Biochemist: The target is a TNase-like domain-containing protein from a candidate division Zixibacteria bacterium, and the binder is a nanobody, both numbered sequentially along the chain.

Target: MEKTFENVALVLDAQTFVADTDYGVIRLDKVMRPEHYNLDDGKLKRKLCKLIEGRKVEVNTIDTDRIGRRIAHVTVDGMSVNEIMRREIIRLYGCDNQKVIDN

Starting nanobody: EVQLVESGGGLVQPGGSLRLSCVGSGRTSDILLTGWYRQAPGQEPEFLARILNDGRTGYADSVKGRFTISRDLAKSTVYLQMDYLKPEDTAVYYCNAYVDGISDDAWGQGTQVTVSS

Backbone model:
Amino acid sequence: MEKTFENVALVLDAQTFVADTDYGVIRLDKVMRPEHYNLDDGKLKRKLCKLIEGRKVEVNTIDTDRIGRRIAHVTVDGMSVNEIMRREIIRLYGCDNQKVIDN
Amino acid sequence: EVQLVESGGGLVQPGGSLRLSCVGSGRTSDILLTGWYRQAPGQEPEFLARILNDGRTGYADSVKGRFTISRDLAKSTVYLQMDYLKPEDTAVYYCNAYVDGISDDAWGQGTQVTVSS
């Protein structure tokens, strides 16, 4: 798996964004479970926007899903975006999402 | 909720053109991104093109210069103009959309494109 550096153009949801320097859709590995979708009133998306929107991030692509989206571990300023978002889910909703995530 | 329906597929000779349509219904004003993908038998799905809510477009290298994504916001429709088609463009073509406030993307049913002499 190859690391890339991407300029984030738009955050699509709490785990998905698109880069300006690459046309592909990127999904954060192991962040959200399906049951979290009903709990998200925009807080998680806003958190992700504050972390990465308009910034250059390091994308370590670990898989490609069945429709060609890159599944990745993403780092900004040396911090794992995936971990920050997982912690935010626990902070807001009191649950661990790591075992349920399927991209 | 958003529903998407693709149309415009069919049989065309090499060198020909088709325009695919992806018609949205429901909360279409909340769409953040619409994309086009294709899948040929025995192949993995392939990203082709996408258009953001602000109009910025992006294309896969394999179709750049031949395919053009565009939209008509009044009709809630995104188009894929495909020019100079080749036999290797034969596939089922799908559109998808990411909608603000929905955690996963919506998909159409697909439309078949066959390029054959």
């Amino acid at each position: 798996m190859e690391k890339t550096f991407e300029n984030v153009a738009l955050v699509l949801d709490a785990q998905t964004f698109v880069a300006d320097t690459d046309y592909g859709v990127i999904r954060l590995d192991k962040v959200m479970r399906p049951e979290h979708y009903n709990l998200d009133d925009g807080k998680l998306k806003r958190k992700l926007c504050k972390l990465i929107e308009g910034r250059k991030v390091e994308v370590n692509t670990i898989d490609t899903d069945r429709i060609g989206r890159r599944i990745a571990h993403v780092t900004v300023d040396g911090m794992s975006v995936n971990e920050i978002m997982r912690r935010e889910i626990i902070r807001l909703y009191g649950c661990d999402n790591q075992k349920v995530i399927d991209n | 909720e958003v529903q998407l329906v693709e149309s415009g597929g069919g049989l065309v000779q090499p060198g020909g053109s088709l325009r695919l349509s992806c018609v949205g219904s429901g909360r279409t004003s909340d769409i953040l991104l619409t994309g086009w993908y294709r899948q040929a038998p025995g192949q993995e799905p392939e990203f082709l093109a996408r258009i953001l809510n602000d109009g910025r477009t992006g294309y896969a290298d394999s179709v750049k210069g031949r395919f053009t994504i565009s939209r008509d916001l009044a009709k809630s429709t995104v188009y894929l103009q495909m020019d100079y088609l080749k036999p290797e463009d034969t596939a089922v073509y799908y559109c998808n959309a990411y909608v603000d406030g929905i955690s996963d993307d919506a998909w159409g049913q697909g439309t078949q494109v066959t390029v054959s002499s």

Where is the site?

Structural biologist: It spans target strand residues including L10, L12, V18, Y23, V25 and R69, loop residues D22, R66 and I67, and K45 on a helix. All structures and effects here come from computational prediction, not measurement. Each mutant is compared with the parent, the best design so far.

Biochemist: True or false: T57F, in CDR2, weakens binding.

Structural biologist: False; predicted binding improves, and this becomes the parent. T57 has no steady contact and F57 only grazes target Y23, but the pose shifts. Binder R50 moves from the target's A19 backbone to its Y23 backbone and V25, and binder L52 meets Y23, while framework F47 leaves it and P45 leaves target R66. The benefit probably comes from this reseating.

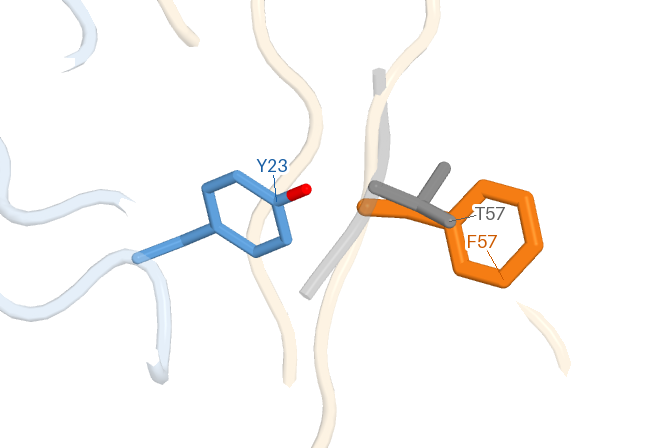
T57F beside target Y23, with the old side chain gray, the new one orange and target residues blue. Each close-up shows one of several predicted models, with close polar atoms joined by dashes; the discussion ignores those that don't recur across predictions.

Biochemist: Should I prioritize Y98D, in CDR3?

Structural biologist: No; predicted binding falls sharply. Y98 rests against target L12 and V25 and hydrogen-bonds to R69, whereas the mutant cannot be placed reliably. A short, charged aspartate is probably a poor cover for that hydrophobic patch.

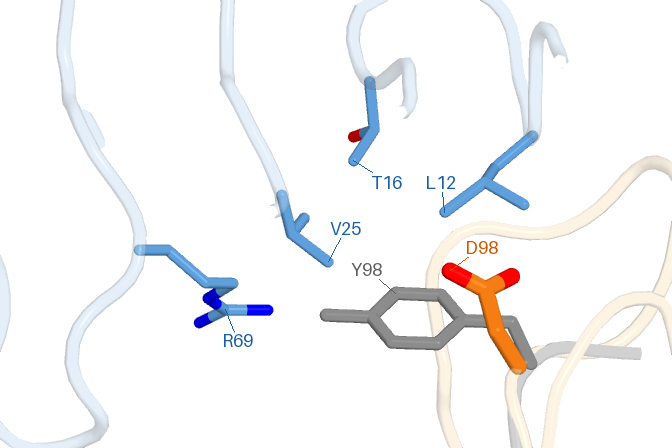
Y98D laid onto the parent's pose, with target L12, T16, V25 and R69.

Biochemist: Is R50Y with D100V and G101I beneficial, detrimental or neutral?

Structural biologist: Strongly detrimental, by prediction, with no dependable pose. The substitutions remove R50, which holds the target's Y23 backbone, and CDR3's salt bridge from D100 to target K45, and add bulk where G101 skims target D40. Their effects can't be separated.

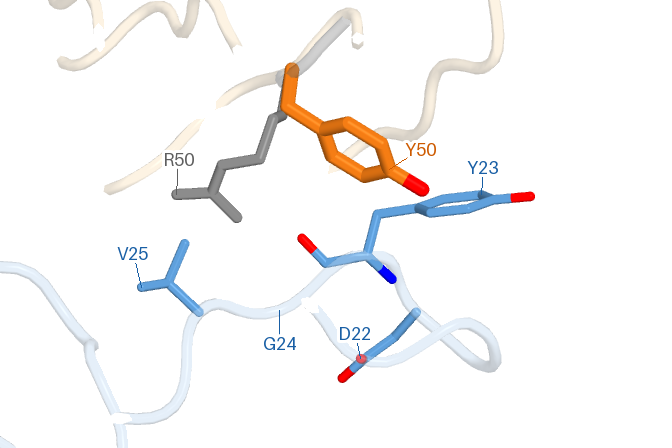
R50Y laid onto the parent's pose, with target D22, Y23, G24 and V25.

Biochemist: Which binds more tightly, L52I in CDR2 or the parent?

Structural biologist: Neither; they look equivalent in the predictions. Both side chains lie against target Y23, so a similarly sized hydrophobe seems to serve. The parent keeps leucine.

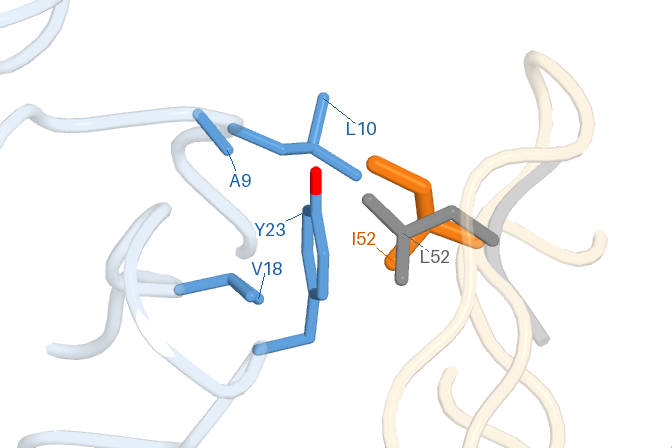
L52I with target A9, L10, V18 and Y23.

Biochemist: Does R50N enhance binding?

Structural biologist: Yes, it is predicted to, and it carries forward. N50 keeps the hydrogen bond to the target's Y23 backbone and trades contact with V25 for Y23 itself. Binder F47 reaches target G24, P45 regains R66, and Y59 forms a backbone-to-backbone hydrogen bond with D22, though binder Y37 leaves target I67. The shorter side chain may let CDR2 settle closer.

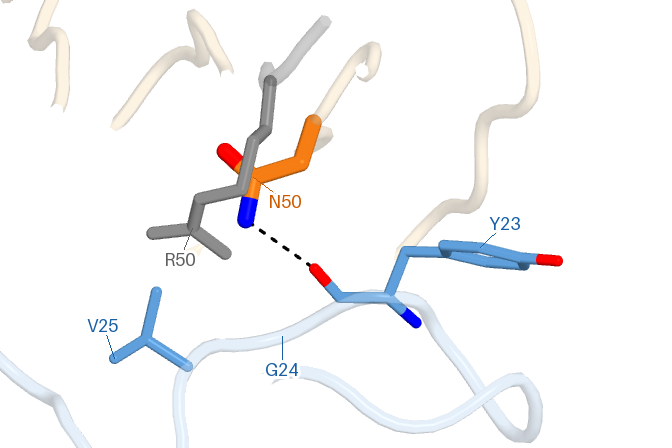
R50N with target Y23, G24 and V25.

Biochemist: True or false: N50M, L52F and D100S together weaken binding.

Structural biologist: True; predicted binding is far weaker, and the placement is uncertain. Methionine can't make N50's side-chain hydrogen bond, phenylalanine may crowd L52's niche among target L10, V18 and Y23, and serine gives up the salt bridge to target K45. Any of these could contribute.

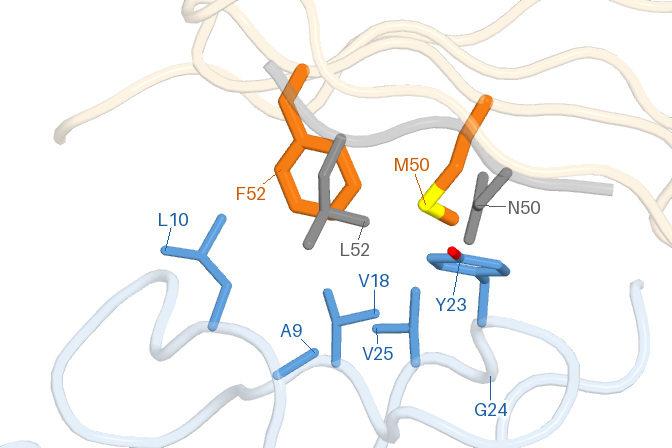
L52F and N50M with target A9, L10, V18, Y23, G24 and V25.

Biochemist: Does Y98W deserve priority?

Structural biologist: Not particularly; predicted binding is about unchanged, so the parent stays. Tryptophan keeps target L12 and T16, loses V25, and leans against R69 instead of hydrogen-bonding to it. Aromatic coverage seems to matter more than the hydroxyl.

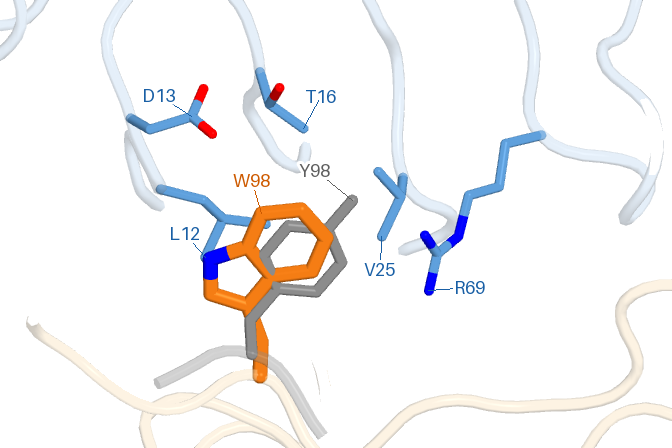
Y98W with target L12, D13, T16, V25 and R69.

Biochemist: How would you label D105S, in CDR3?

Structural biologist: Neutral, as modelled, and it isn't kept. D105 forms a salt bridge with target R69, while serine makes no lasting contact. That bridge appears dispensable, perhaps because water competes for both charges.

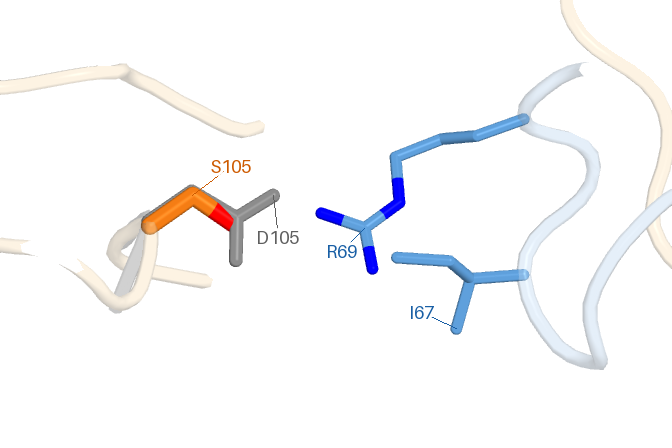
D105S with target I67 and R69.

Biochemist: Which binds more tightly, the parent or a mutant with N50V, L52F and D105N?

Structural biologist: The parent, by a wide predicted margin; the mutant has no trustworthy pose. Since losing D105's salt bridge alone is tolerated, I suspect valine's inability to hydrogen-bond to the target's Y23 backbone, or phenylalanine's bulk at 52. Neither is tested alone.

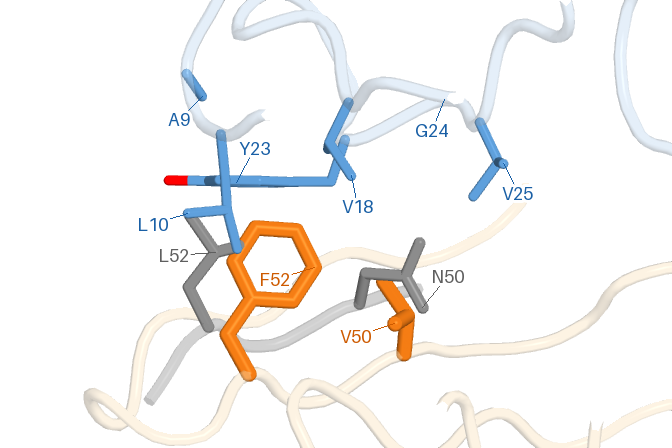
L52F and N50V with target A9, L10, V18, Y23, G24 and V25.

Biochemist: Is binding enhanced by L52R?

Structural biologist: No, it is greatly diminished in the prediction. Arginine gains a salt bridge with target D20 but abandons leucine's contacts with L10, V18 and Y23. Binder N50 and R56 also lose their packing against Y23, and R56 its hydrogen bond to target A9. One ion pair apparently can't replace that hydrophobic cluster.

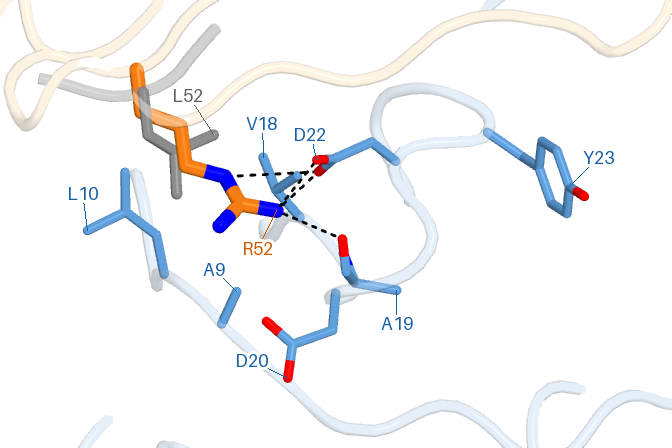
L52R with target A9, L10, V18, A19, D20, D22 and Y23.

Biochemist: True or false: G58K, in CDR2, binds less well than the parent.

Structural biologist: True; the predicted loss is large. Glycine just brushes target D22 and Y23, while lysine contacts both, adding a salt bridge and a hydrogen bond to D22. Despite further gains elsewhere, binder P45, F47 and N50 lose their packing against target R66, G24 and Y23, respectively. The side chain may wedge the surfaces apart.

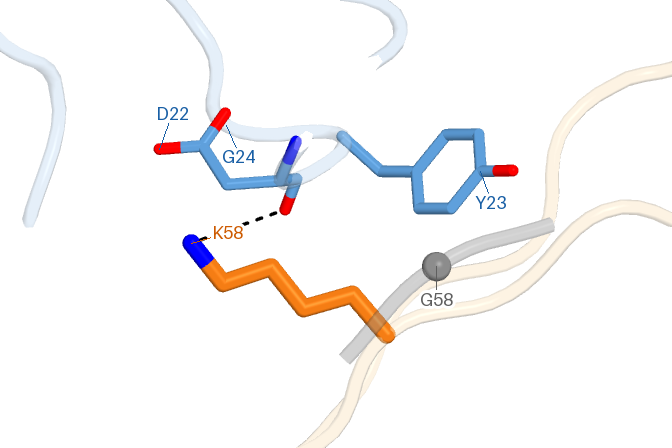
G58K with target D22, Y23 and G24.

Biochemist: Should I prioritize G58N?

Structural biologist: No; expected binding drops steeply. Asparagine presses against target Y23, binder F47 and N50 lose the same packing as with lysine, and Y59 loses its bond to target D22. New CDR3 contacts with target Y37 and R27 don't compensate. There seems to be little room at 58.

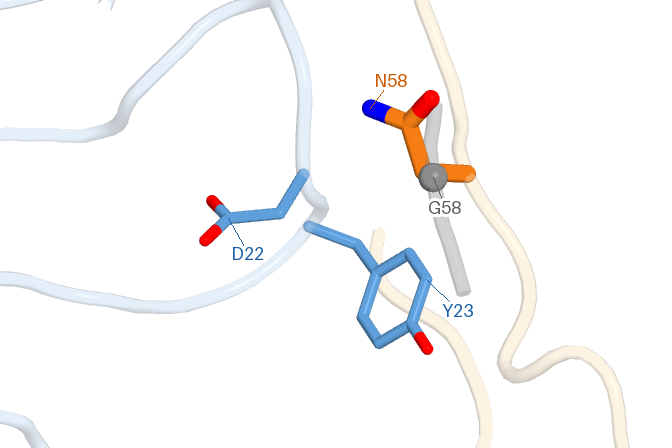
G58N with target D22 and Y23.

Biochemist: Which label fits Y59R, next along CDR2?

Structural biologist: Neutral, in the predictions, so tyrosine stays. Binder L52 slips off target V18, but either residue at 59 hydrogen-bonds to target D22 through the backbone, which probably explains why the side chain matters little.

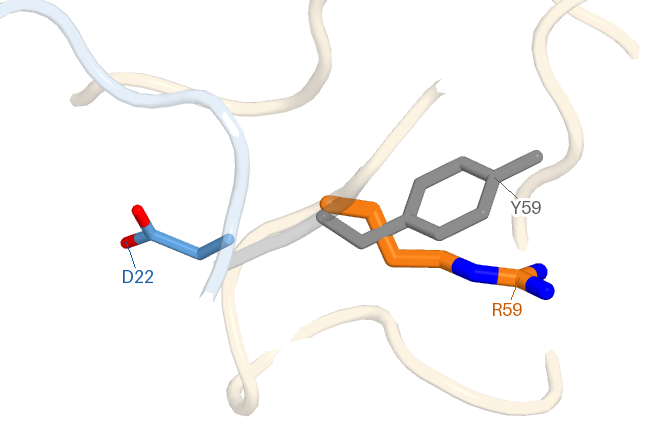
Y59R with target D22.

Biochemist: Compare D100E with the parent: which binds more tightly?

Structural biologist: They are predicted to bind about equally, and aspartate stays. Both acids form the salt bridge with target K45, whose flexible side chain can presumably accommodate the extra length.

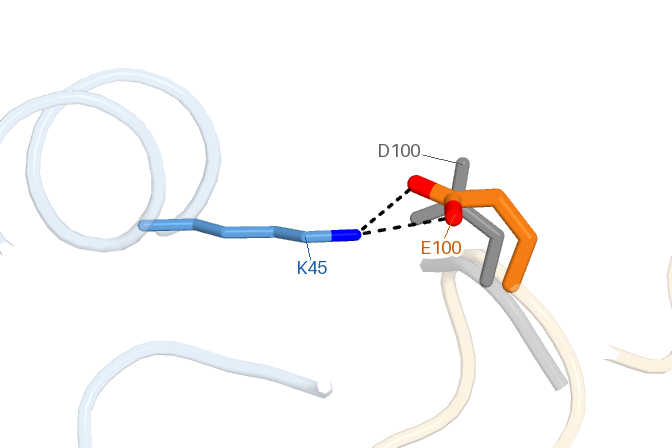
D100E with target K45.

Biochemist: Does R56F, in CDR2, enhance binding?

Structural biologist: No, predicted binding is much weaker. Arginine lies against target A9 and Y23 and hydrogen-bonds to the A9 backbone. Phenylalanine keeps only Y23 and has no side-chain donor, so the lost hold on A9 is the likely cause.

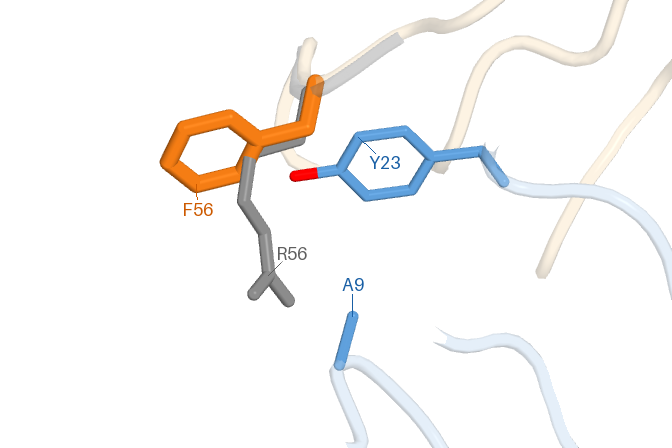
R56F with target A9 and Y23.

Biochemist: True or false: combining F57Y, G58A and Y98R weakens binding.

Structural biologist: True; predicted binding is weaker. Y57 still only grazes target Y23, while A58 now presses on D22 and Y23. R98 keeps target L12, hydrogen-bonds to T16 and pairs with D13, but sits near the like charge of R69. Binder Y37 and N96 gain hydrogen bonds to R69, while L52 loses target L10 and Y59 loses D22. Crowding at 58 and repulsion at 98 are both plausible, but neither is isolated.

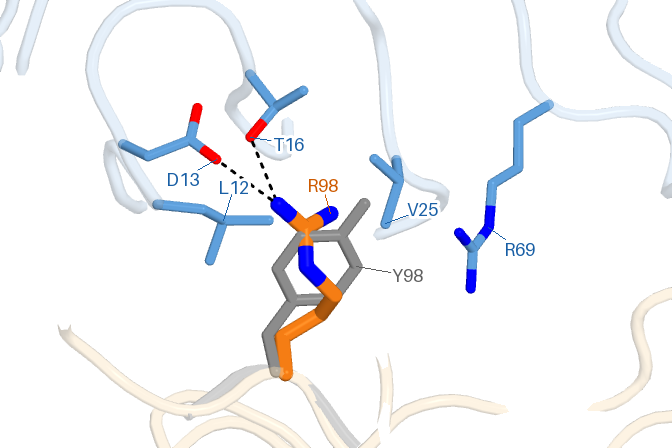
Y98R with target L12, D13, T16, V25 and R69.

Biochemist: Should I prioritize Y98W, G101S and D105Y together?

Structural biologist: Yes; predicted binding rises, and all three are kept. W98 lies against target L12 and D13, giving up T16, V25 and R69. Y105 replaces the salt bridge with packing against target I67 and R69. Position 101 has no steady contact either way, and binder L52 loses target V18. Since Y98W alone is neutral, Y105 is a tempting explanation, but the gain belongs to the combination.

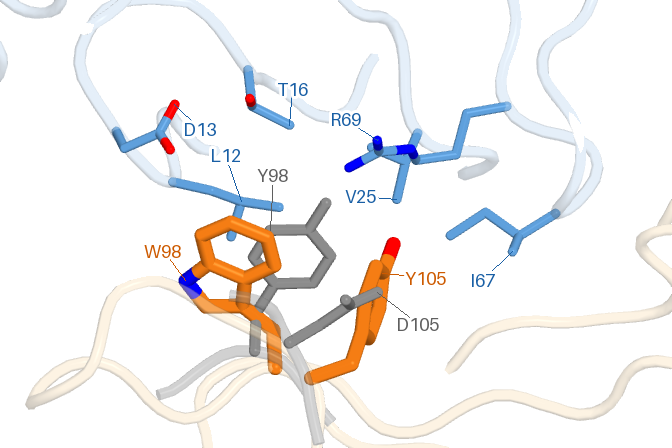
Y98W and D105Y with target L12, D13, T16, V25, I67 and R69.

Biochemist: Which design is best overall?

Structural biologist: That last mutant, carrying R50N, T57F, Y98W, G101S and D105Y. It is predicted to bind far better than the start, with a confidently modelled interface.

Final nanobody: EVQLVESGGGLVQPGGSLRLSCVGSGRTSDILLTGWYRQAPGQEPEFLANILNDGRFGYADSVKGRFTISRDLAKSTVYLQMDYLKPEDTAVYYCNAWVDSISDYAWGQGTQVTVSS

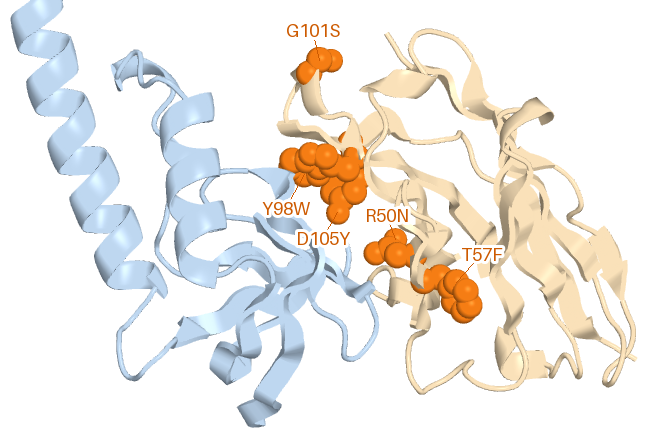
The final complex, with the target pale blue, the binder pale orange and side chains that differ from the start as orange spheres.

Biochemist: So what does this target want from a binder?

Structural biologist: The predictions favor a close CDR2 fit around target D22 and Y23: asparagine at 50 for the backbone hydrogen bond, a leucine-sized hydrophobe at 52, arginine at 56 to reach target A9, phenylalanine at 57 and glycine at 58. Position 59 appears to work through its backbone.

In CDR3 they favor an aromatic at 98 over target L12, and tyrosine at 105 against I67 and R69, at least alongside W98 and S101. Either acid at 100 pairs with target K45, though its necessity is never tested alone. Binder L32 and L33 cover target L10, L12 and V18, while framework P45, F47 and W107 complete the interface.

They disfavor charge at 52 or 98, larger side chains at 58 and losing the donor at 56. Above all, avoid buying a salt bridge at the expense of packing around target Y23.